Editing a nanobody against a bacterial antibiotic biosynthesis monooxygenase

The target monooxygenase: MTGRRPVLAGLALAMLGGPAFAKEIGRVEELFPTYGLIGKMKAKPGMGPALVKILTAGAGEMPGCMAYLVAHEAKDPDAIWITELWDSKESHAASLKLPSVQEAIAKGRPMIAGFELSVETVPVIDTARN

The starting nanobody: QWQLVESGGGLVQAGGSLRLSCTASGFTFSKVDMGWYRQTAGNEREWVAFINTDSSTNYADSVKGRFTISRDNAKNTVYLQMNSLKPEDTAVYYCAAWGSGIFSKDHWGQGTPVTVSS

Folding the sequences together gives this model.
Amino acid sequence: MTGRRPVLAGLALAMLGGPAFAKEIGRVEELFPTYGLIGKMKAKPGMGPALVKILTAGAGEMPGCMAYLVAHEAKDPDAIWITELWDSKESHAASLKLPSVQEAIAKGRPMIAGFELSVETVPVIDTARN
Amino acid sequence: QWQLVESGGGLVQAGGSLRLSCTASGFTFSKVDMGWYRQTAGNEREWVAFINTDSSTNYADSVKGRFTISRDNAKNTVYLQMNSLKPEDTAVYYCAAWGSGIFSKDHWGQGTPVTVSS
């Protein structure tokens, strides 16, 4: 199946030019996230769908973000899971200063009833590439 | 431990001005984002204005051009200058502070009532 968009969506390797450039010692960093976050929040009753819309609007252009997965819990639309993978902790910290991210956080805050889980993770295996 | 105290609310005629203050203690003020919110009876708190640690600001559409948020890190204080007040601005105004990211605990003041009479 060929269905990839090679012009823009090239691997970090393609974005950096050619095979000779890819042989540089720094190629290892582009292959794997080094920082992750997993959290669960509860929206105020009935606000889950609106809160998800706000949270996803803030995520459009986050340099260094390798995954940003926002989901409703299957039987409770007000229970919201967020899973994030980043190329570095520093990239995640930088994203929190983006105006779009800060606006999403400010707008979303009054819709949140509480947090049930919030953990930092160190990714070990990326099976999505297998 | 974190404390936020609002002041400056009151009764004012439409077209008038008020300046709200929120004095903070118990945390490193320069390292947190701050916001003003308001709440009318029977409704959820709505966002009014935001100021980040770099003093960049943003506003809800309903207040753009009329309200100005600012911070004075030396005084641990955030302000909301409210001009051209309308009866629709009548609410209890709350300041809020939070740390890094959406999963940070937020902290709220007790609120200061603002009434705008027509």
């Amino acid at each position: 199946m060929t269905g990839r968009r090679p012009v823009l969506a090239g691997l970090a390797l393609a974005m950096l030019g050619g095979p000779a450039f890819a042989k540089e010692i720094g190629r290892v960093e582009e292959l794997f996230p080094t920082y992750g976050l997993i959290g669960k929040m509860k929206a105020k009753p009935g606000m889950g769908p609106a809160l998800v819309k706000i949270l996803t609007a803030g995520a459009g252009e986050m340099p260094g973000c390798m995954a940003y997965l926002v989901a409703h819990e299957a039987k409770d639309p007000d229970a919201i899971w967020i899973t994030e993978l980043w190329d570095s902790k520093e990239s995640h910290a930088a994203s929190l200063k983006l105006p779009s991210v800060q606006e999403a956080i400010a707008k979303g805050r009054p819709m949140i009833a509480g947090f049930e889980l919030s953990v930092e993770t160190v990714p070990v295996i990326d099976t999505a590439r297998n | 431990q974190w404390q936020l105290v609002e002041s400056g609310g009151g009764l004012v005629q439409a077209g008038g001005s008020l300046r709200l203050s929120c004095t903070a203690s118990g945390f490193t003020f320069s390292k947190v984002d701050m916001g003003w919110y308001r709440q009318t009876a029977g409704n959820e708190r709505e966002w009014v204005a935001f100021i980040n640690t770099d003093s960049s600001t943003n506003y809800a559409d309903s207040v753009k051009g009329r309200f100005t948020i600012s911070r004075d890190n030396a005084k641990n204080t955030v302000y909301l200058q409210m001009n051209s007040l309308k009866p629709e601005d009548t609410a209890v105004y709350y300041c809020a502070a939070w740390g890094s990211g959406i999963f940070s605990k937020d902290h709220w003041g007790q609120g200061t009532p603002v009434t705008v009479s027509s």

The site centres on a helical stretch of the target from Gln102 to Pro110, beside a strand surface that includes Gly39, Met41, Ile82 and Phe115. The binder meets it with CDR2, CDR3 and several framework residues. Numbering runs sequentially along each chain and follows no antibody scheme. All structures and binding effects here are computed, and none is measured.

Does M34V, at a binder CDR1 methionine with no lasting target contact, enhance binding? Yes, predicted binding is enhanced, and this design becomes the running best. Val34 makes no lasting contact either, but binder Asp54 gains a salt bridge to target Lys97. The effect may be indirect, through the way the nearby loops settle.

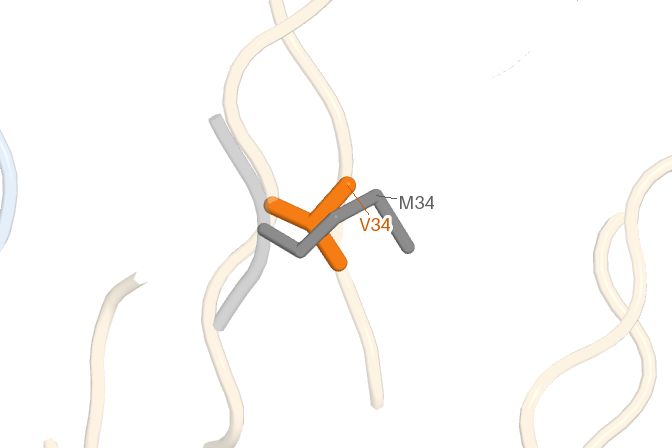
M34V, with no target residue near enough to draw; close-ups show the old side chain in gray, the new in orange and target residues in blue. Only one of the repeated predictions is pictured each time, with dashes for its possible hydrogen bonds; some don't hold up in repeat predictions, and the text doesn't count them.

Binder Phe103, in CDR3, rests against target Gly39, Lys40, Met41, Ile82, Phe115 and Ser118. Where does F103Q stand relative to the running best? Far behind, by prediction. Glutamine only grazes this region, and binder Ile102 loses a backbone hydrogen bond to target Arg109. A polar amide probably cannot replace a ring on this largely nonpolar patch.

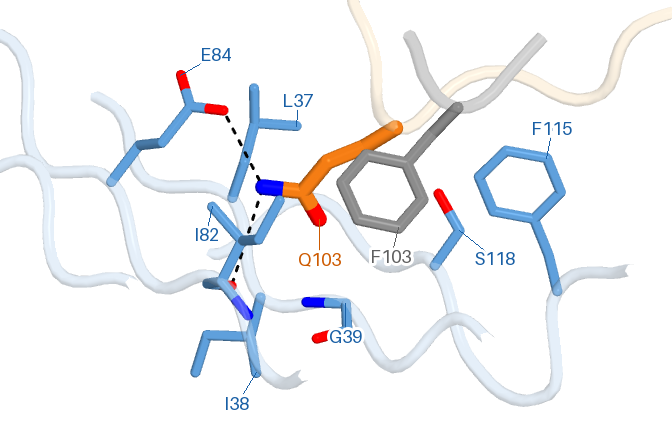
F103Q among target Leu37, Ile38, Gly39, Ile82, Glu84, Phe115 and Ser118.

Would F103H, replacing the same ring on the target's strands, hurt the binder's grip? Yes, it is expected to weaken binding greatly. Histidine touches target Leu37 and Ile82 and hydrogen-bonds to Glu84 and, through its backbone, Ser118, while binder Ile102 again loses its backbone bond. The new polar contacts apparently do not repay the lost nonpolar packing.

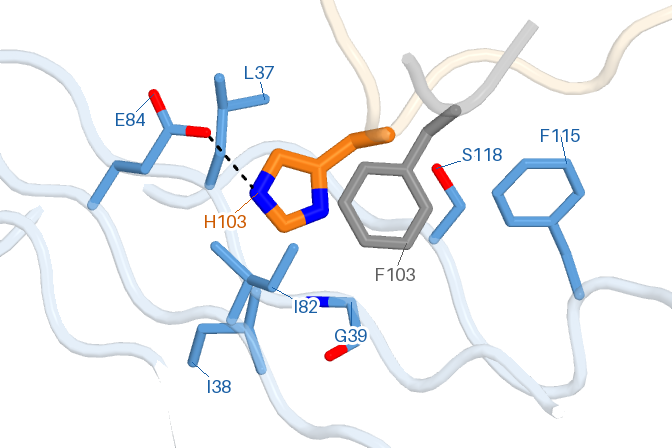
F103H with target residues including Leu37, Ile82, Glu84 and Ser118.

Binder Asp106, in CDR3, lies against target Arg109 and forms a salt bridge with it. Does D106M favour or disfavour binding? It strongly disfavours predicted binding. The design has no reliable modelled placement, so its contacts are unknown, but losing the negative charge that pairs with the arginine is a likely cause.

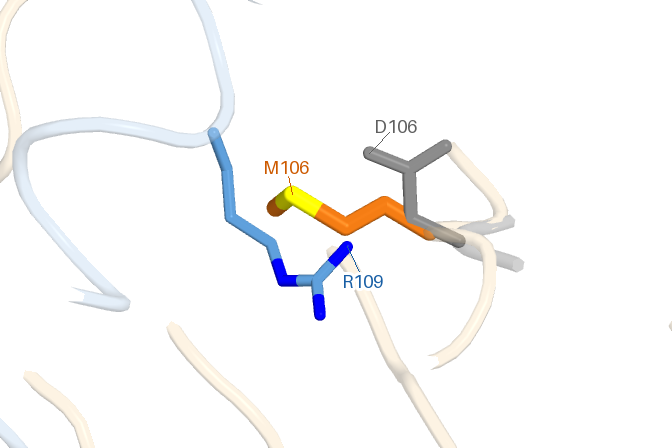
D106M laid onto the earlier pose, beside target Arg109.

Binder Gly101, in CDR3, hydrogen-bonds through its backbone to target Arg109. Is the binder weaker or stronger with G101E? Much weaker, the prediction says, and no trustworthy complex emerges. The loop may need glycine's backbone freedom, or may lack room for a side chain.

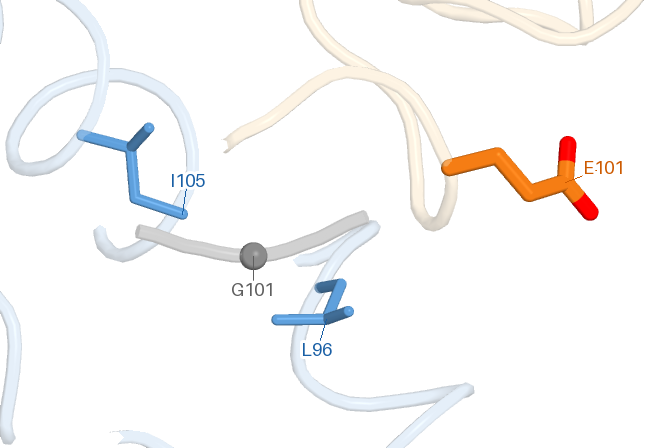
G101E laid onto the earlier pose, near target Leu96 and Ile105.

Is binding enhanced by D54R, which replaces the binder's CDR2 aspartate paired with target Lys97? No, computed binding is sharply diminished, and the binder's position becomes uncertain. Reversing the charge plausibly turns attraction to the lysine into repulsion.

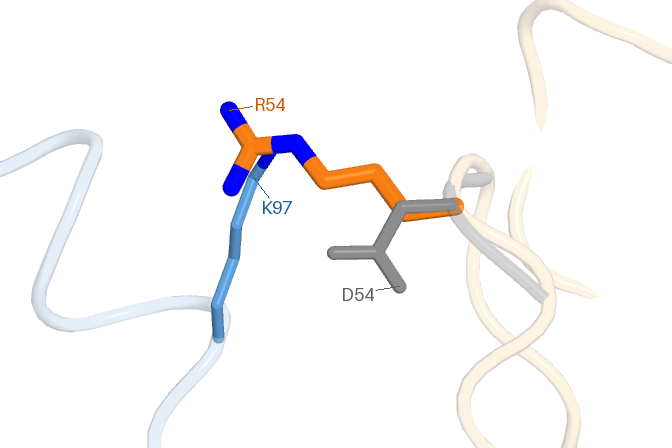
D54R laid onto the earlier pose, beside target Lys97.

Binder Trp98, in CDR3, covers target Ile105, Ala106 and Arg109. Where does W98V stand against the running best? Behind it in predicted binding. Valine reaches only Arg109, and the backbone bond from binder Ile102 disappears. Though nonpolar, valine seems too small to span this face of the helix.

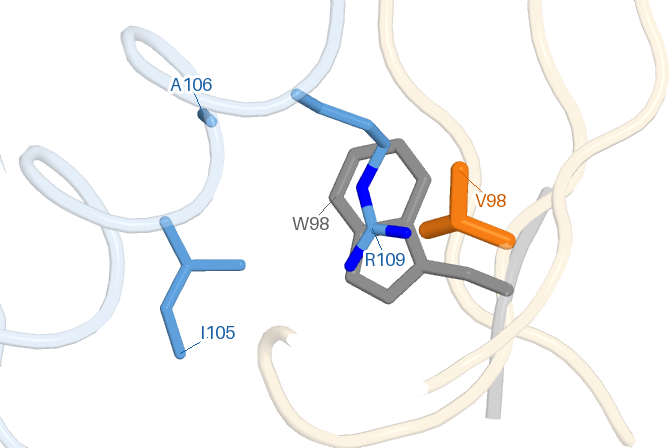
W98V with target Ile105, Ala106 and Arg109.

Would G101Q, at the binder glycine whose backbone bonds to target Arg109, hurt the grip? Yes, modelled binding is far weaker, with no dependable arrangement of the two proteins. Since neutral glutamine shares glutamate's outcome, crowding or backbone strain is a likelier explanation than charge.

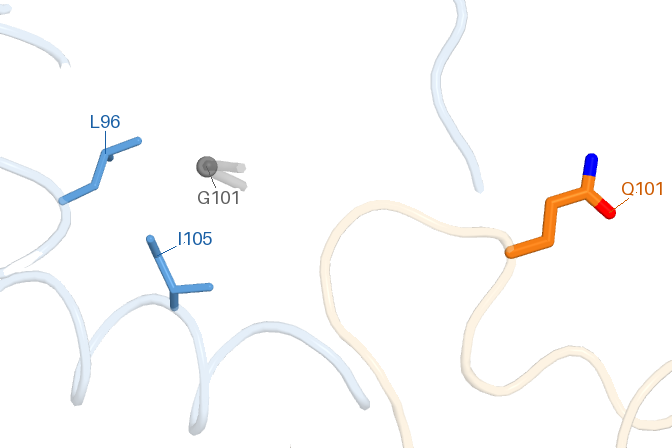
G101Q laid onto the earlier pose, near target Leu96 and Ile105.

Does F103M, exchanging the binder's ring on the strand patch for methionine, favour or disfavour binding? It is predicted to disfavour it, though less than glutamine or histidine does. Methionine keeps contact with target Gly39, Met41, Phe115 and Ser118 but gives up Lys40 and Ile82, and binder Ile102 loses its backbone bond. Together these edits suggest that both nonpolar character and phenylalanine's shape matter.

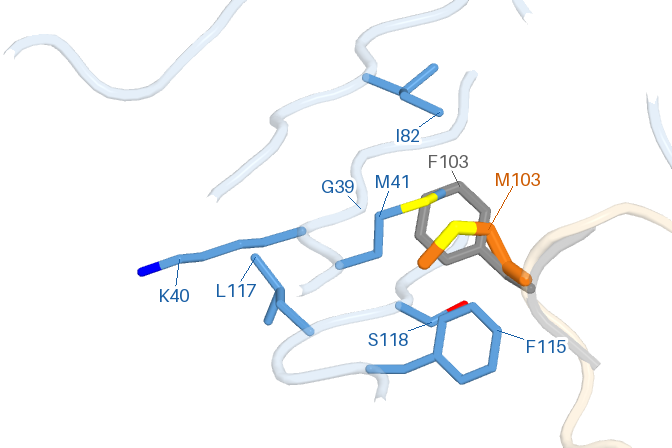
F103M among target Gly39, Lys40, Met41, Ile82, Phe115, Leu117 and Ser118.

Binder Ser104, in CDR3, hydrogen-bonds to target Arg109 through both backbone and side chain. Weaker or stronger with S104Y? Far weaker, as computed. Tyrosine leans on target Phe115 instead, and the binder shifts, parting its Glu44 from target Met47 and its Trp98 from target Ile105 and Ala106. The ring is probably too bulky for serine's place.

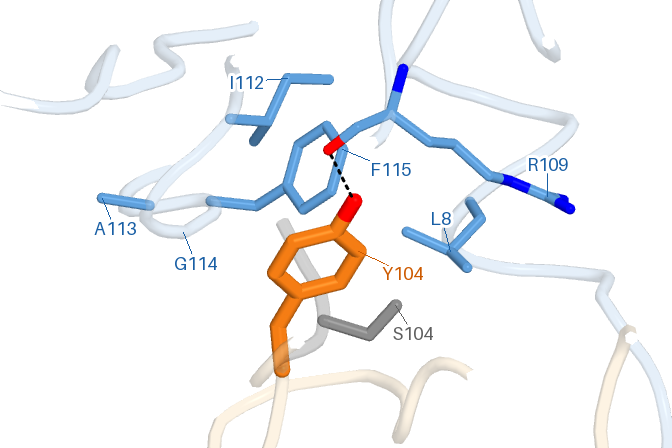
S104Y with the old binder laid onto the new pose, near target residues including Arg109, Ile112 and Phe115.

Does F50R, at a binder CDR2 ring that touches target Gln102, enhance binding? No, predicted binding is diminished. Arginine hydrogen-bonds to Gln102 and contacts both it and target Ala106, but the bridge from binder Asp54 to target Lys97 is lost. Added positive charge in this loop may unsettle that pairing.

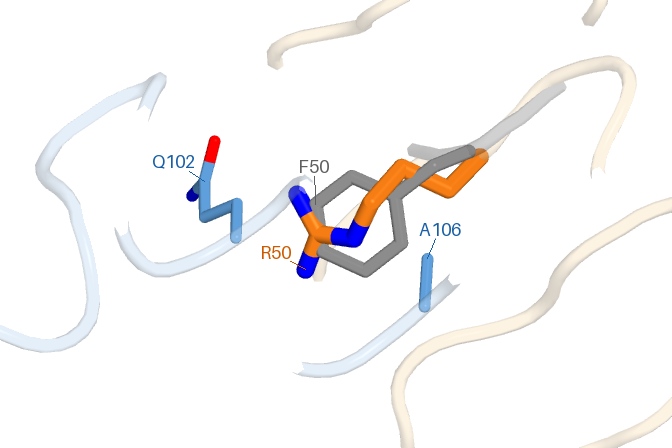
F50R with target Gln102 and Ala106.

Where does S104D, replacing the binder serine whose hydroxyl and backbone hold target Arg109, stand relative to the running best? It is predicted to fall behind. Aspartate keeps only the backbone bond, and binder Ile102 loses its own. No salt bridge appears, suggesting that a small, well-placed hydroxyl matters more here than opposite charge.

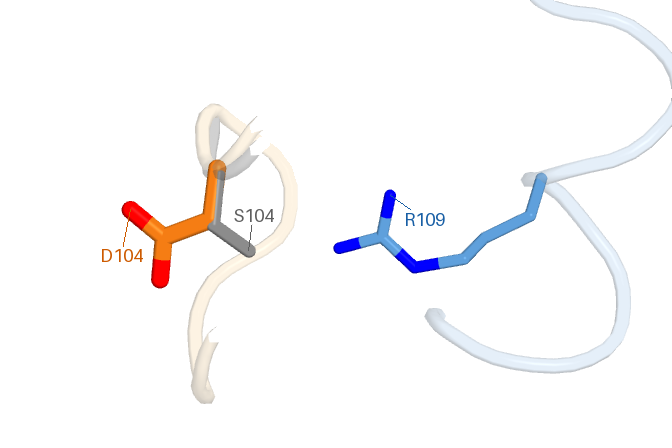
S104D beside target Arg109.

Binder Asn52, in CDR2, only brushes target Gln102 in the running best. Would N52D hurt the grip? No, it improves predicted binding, and the edit joins M34V in the running best. Asp52 forms a salt bridge with target Lys97 and a hydrogen bond with Gln102. It likely helps by offering the lysine another negative charge with almost no change in shape.

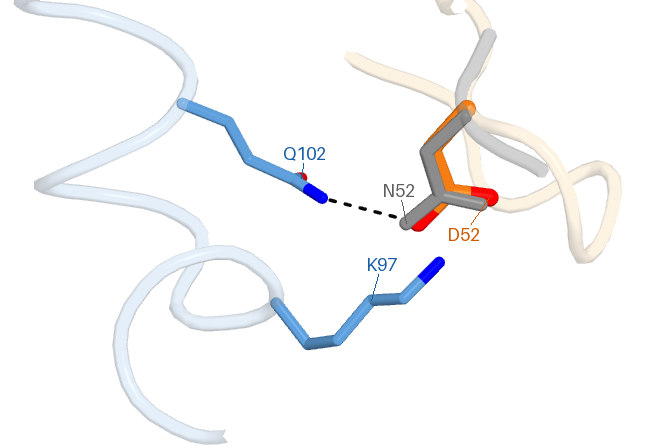
N52D with target Lys97 and Gln102.

Binder Asn58, also in CDR2, makes glancing contact with target Pro99 and Glu103. Does N58L favour or disfavour binding? It favours computed binding and is carried forward. Leucine settles against target Pro99, Gln102 and Glu103. The proline ring and the carbon stems of the polar side chains probably give it a suitable nonpolar surface.

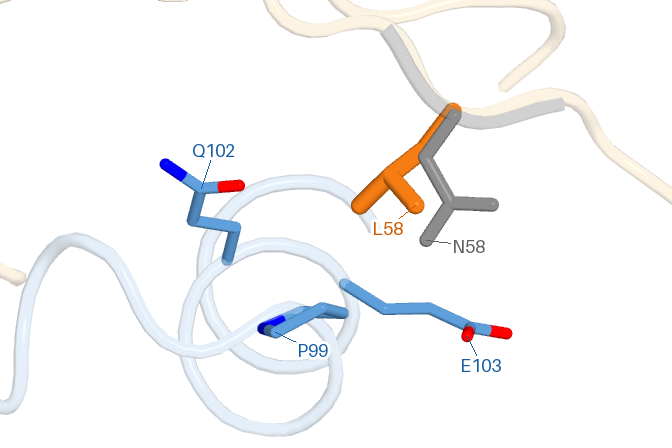
N58L with target Pro99, Gln102 and Glu103.

Binder Asp52 now engages target Lys97 and Gln102. Is the binder weaker or stronger with D52E? Much weaker, by prediction. Glutamate keeps both interactions and also packs against Gln102, yet binder Ile102 loses its contact with target Leu55 and its backbone bond to Arg109. The extra length may nudge the binder out of position, though the local contacts do not explain so large a drop.

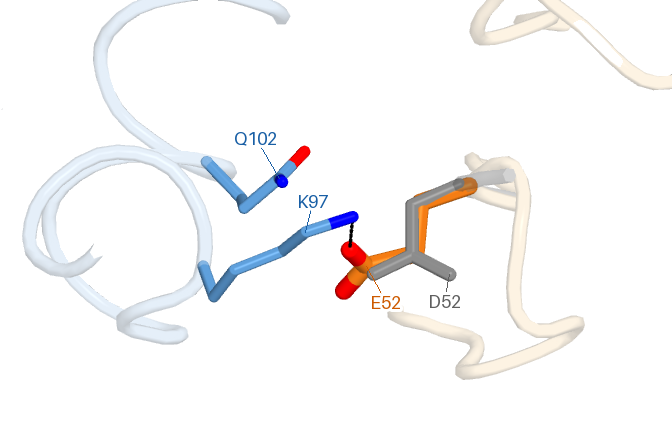
D52E with target Lys97 and Gln102.

Is binding enhanced by F50E, which swaps the binder's ring against target Gln102 for an acid? No, it is predicted to be greatly diminished, and no credible placement is found. As both arginine and glutamate do worse than phenylalanine, this position seems to prefer an uncharged, nonpolar side chain.

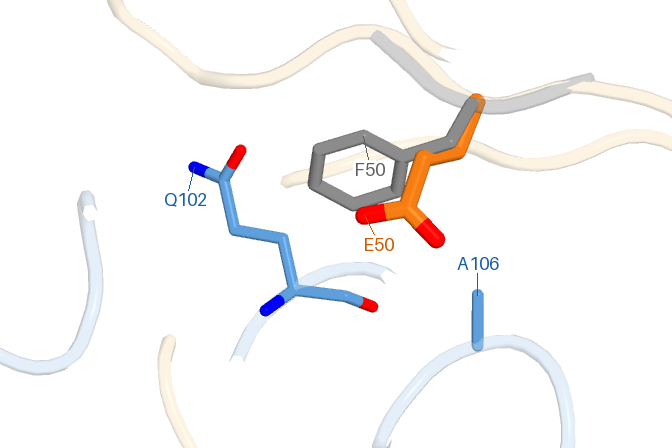
F50E laid onto the earlier pose, near target Gln102 and Ala106.

The best design overall is M34V+N52D+N58L, predicted to bind far better than the start. Its sequence is: QWQLVESGGGLVQAGGSLRLSCTASGFTFSKVDVGWYRQTAGNEREWVAFIDTDSSTLYADSVKGRFTISRDNAKNTVYLQMNSLKPEDTAVYYCAAWGSGIFSKDHWGQGTPVTVSS

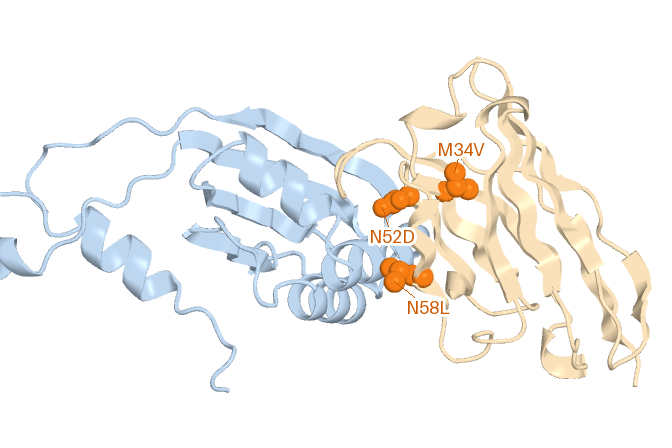
The final complex, with the target in pale blue, the binder in pale orange and the side chains of M34V+N52D+N58L as orange spheres.

What does this target want from a binder? The predictions favour a CDR3 fitted closely around target Arg109, with glycine at binder position 101, a small hydroxyl at 104 and a negative charge at 106. They also favour broad rings, with binder Trp98 across the helix and Phe103 on the strand patch, next to nonpolar Ile102. The binder's framework adds contacts through residues such as Tyr37, Glu44 and Trp47, though these, like Ile102, are untested by edits.

In the binder's CDR2, the predictions favour short acids at 52 and 54 facing target Lys97, with Phe50 and Leu58 against the helix. Away from the interface, they prefer valine to methionine at binder position 34. They argue against long or bulky side chains at 101 and 104, polar ones at 103, a small one at 98, either charge at 50, a longer acid at 52, and giving up the acid at 54 or 106.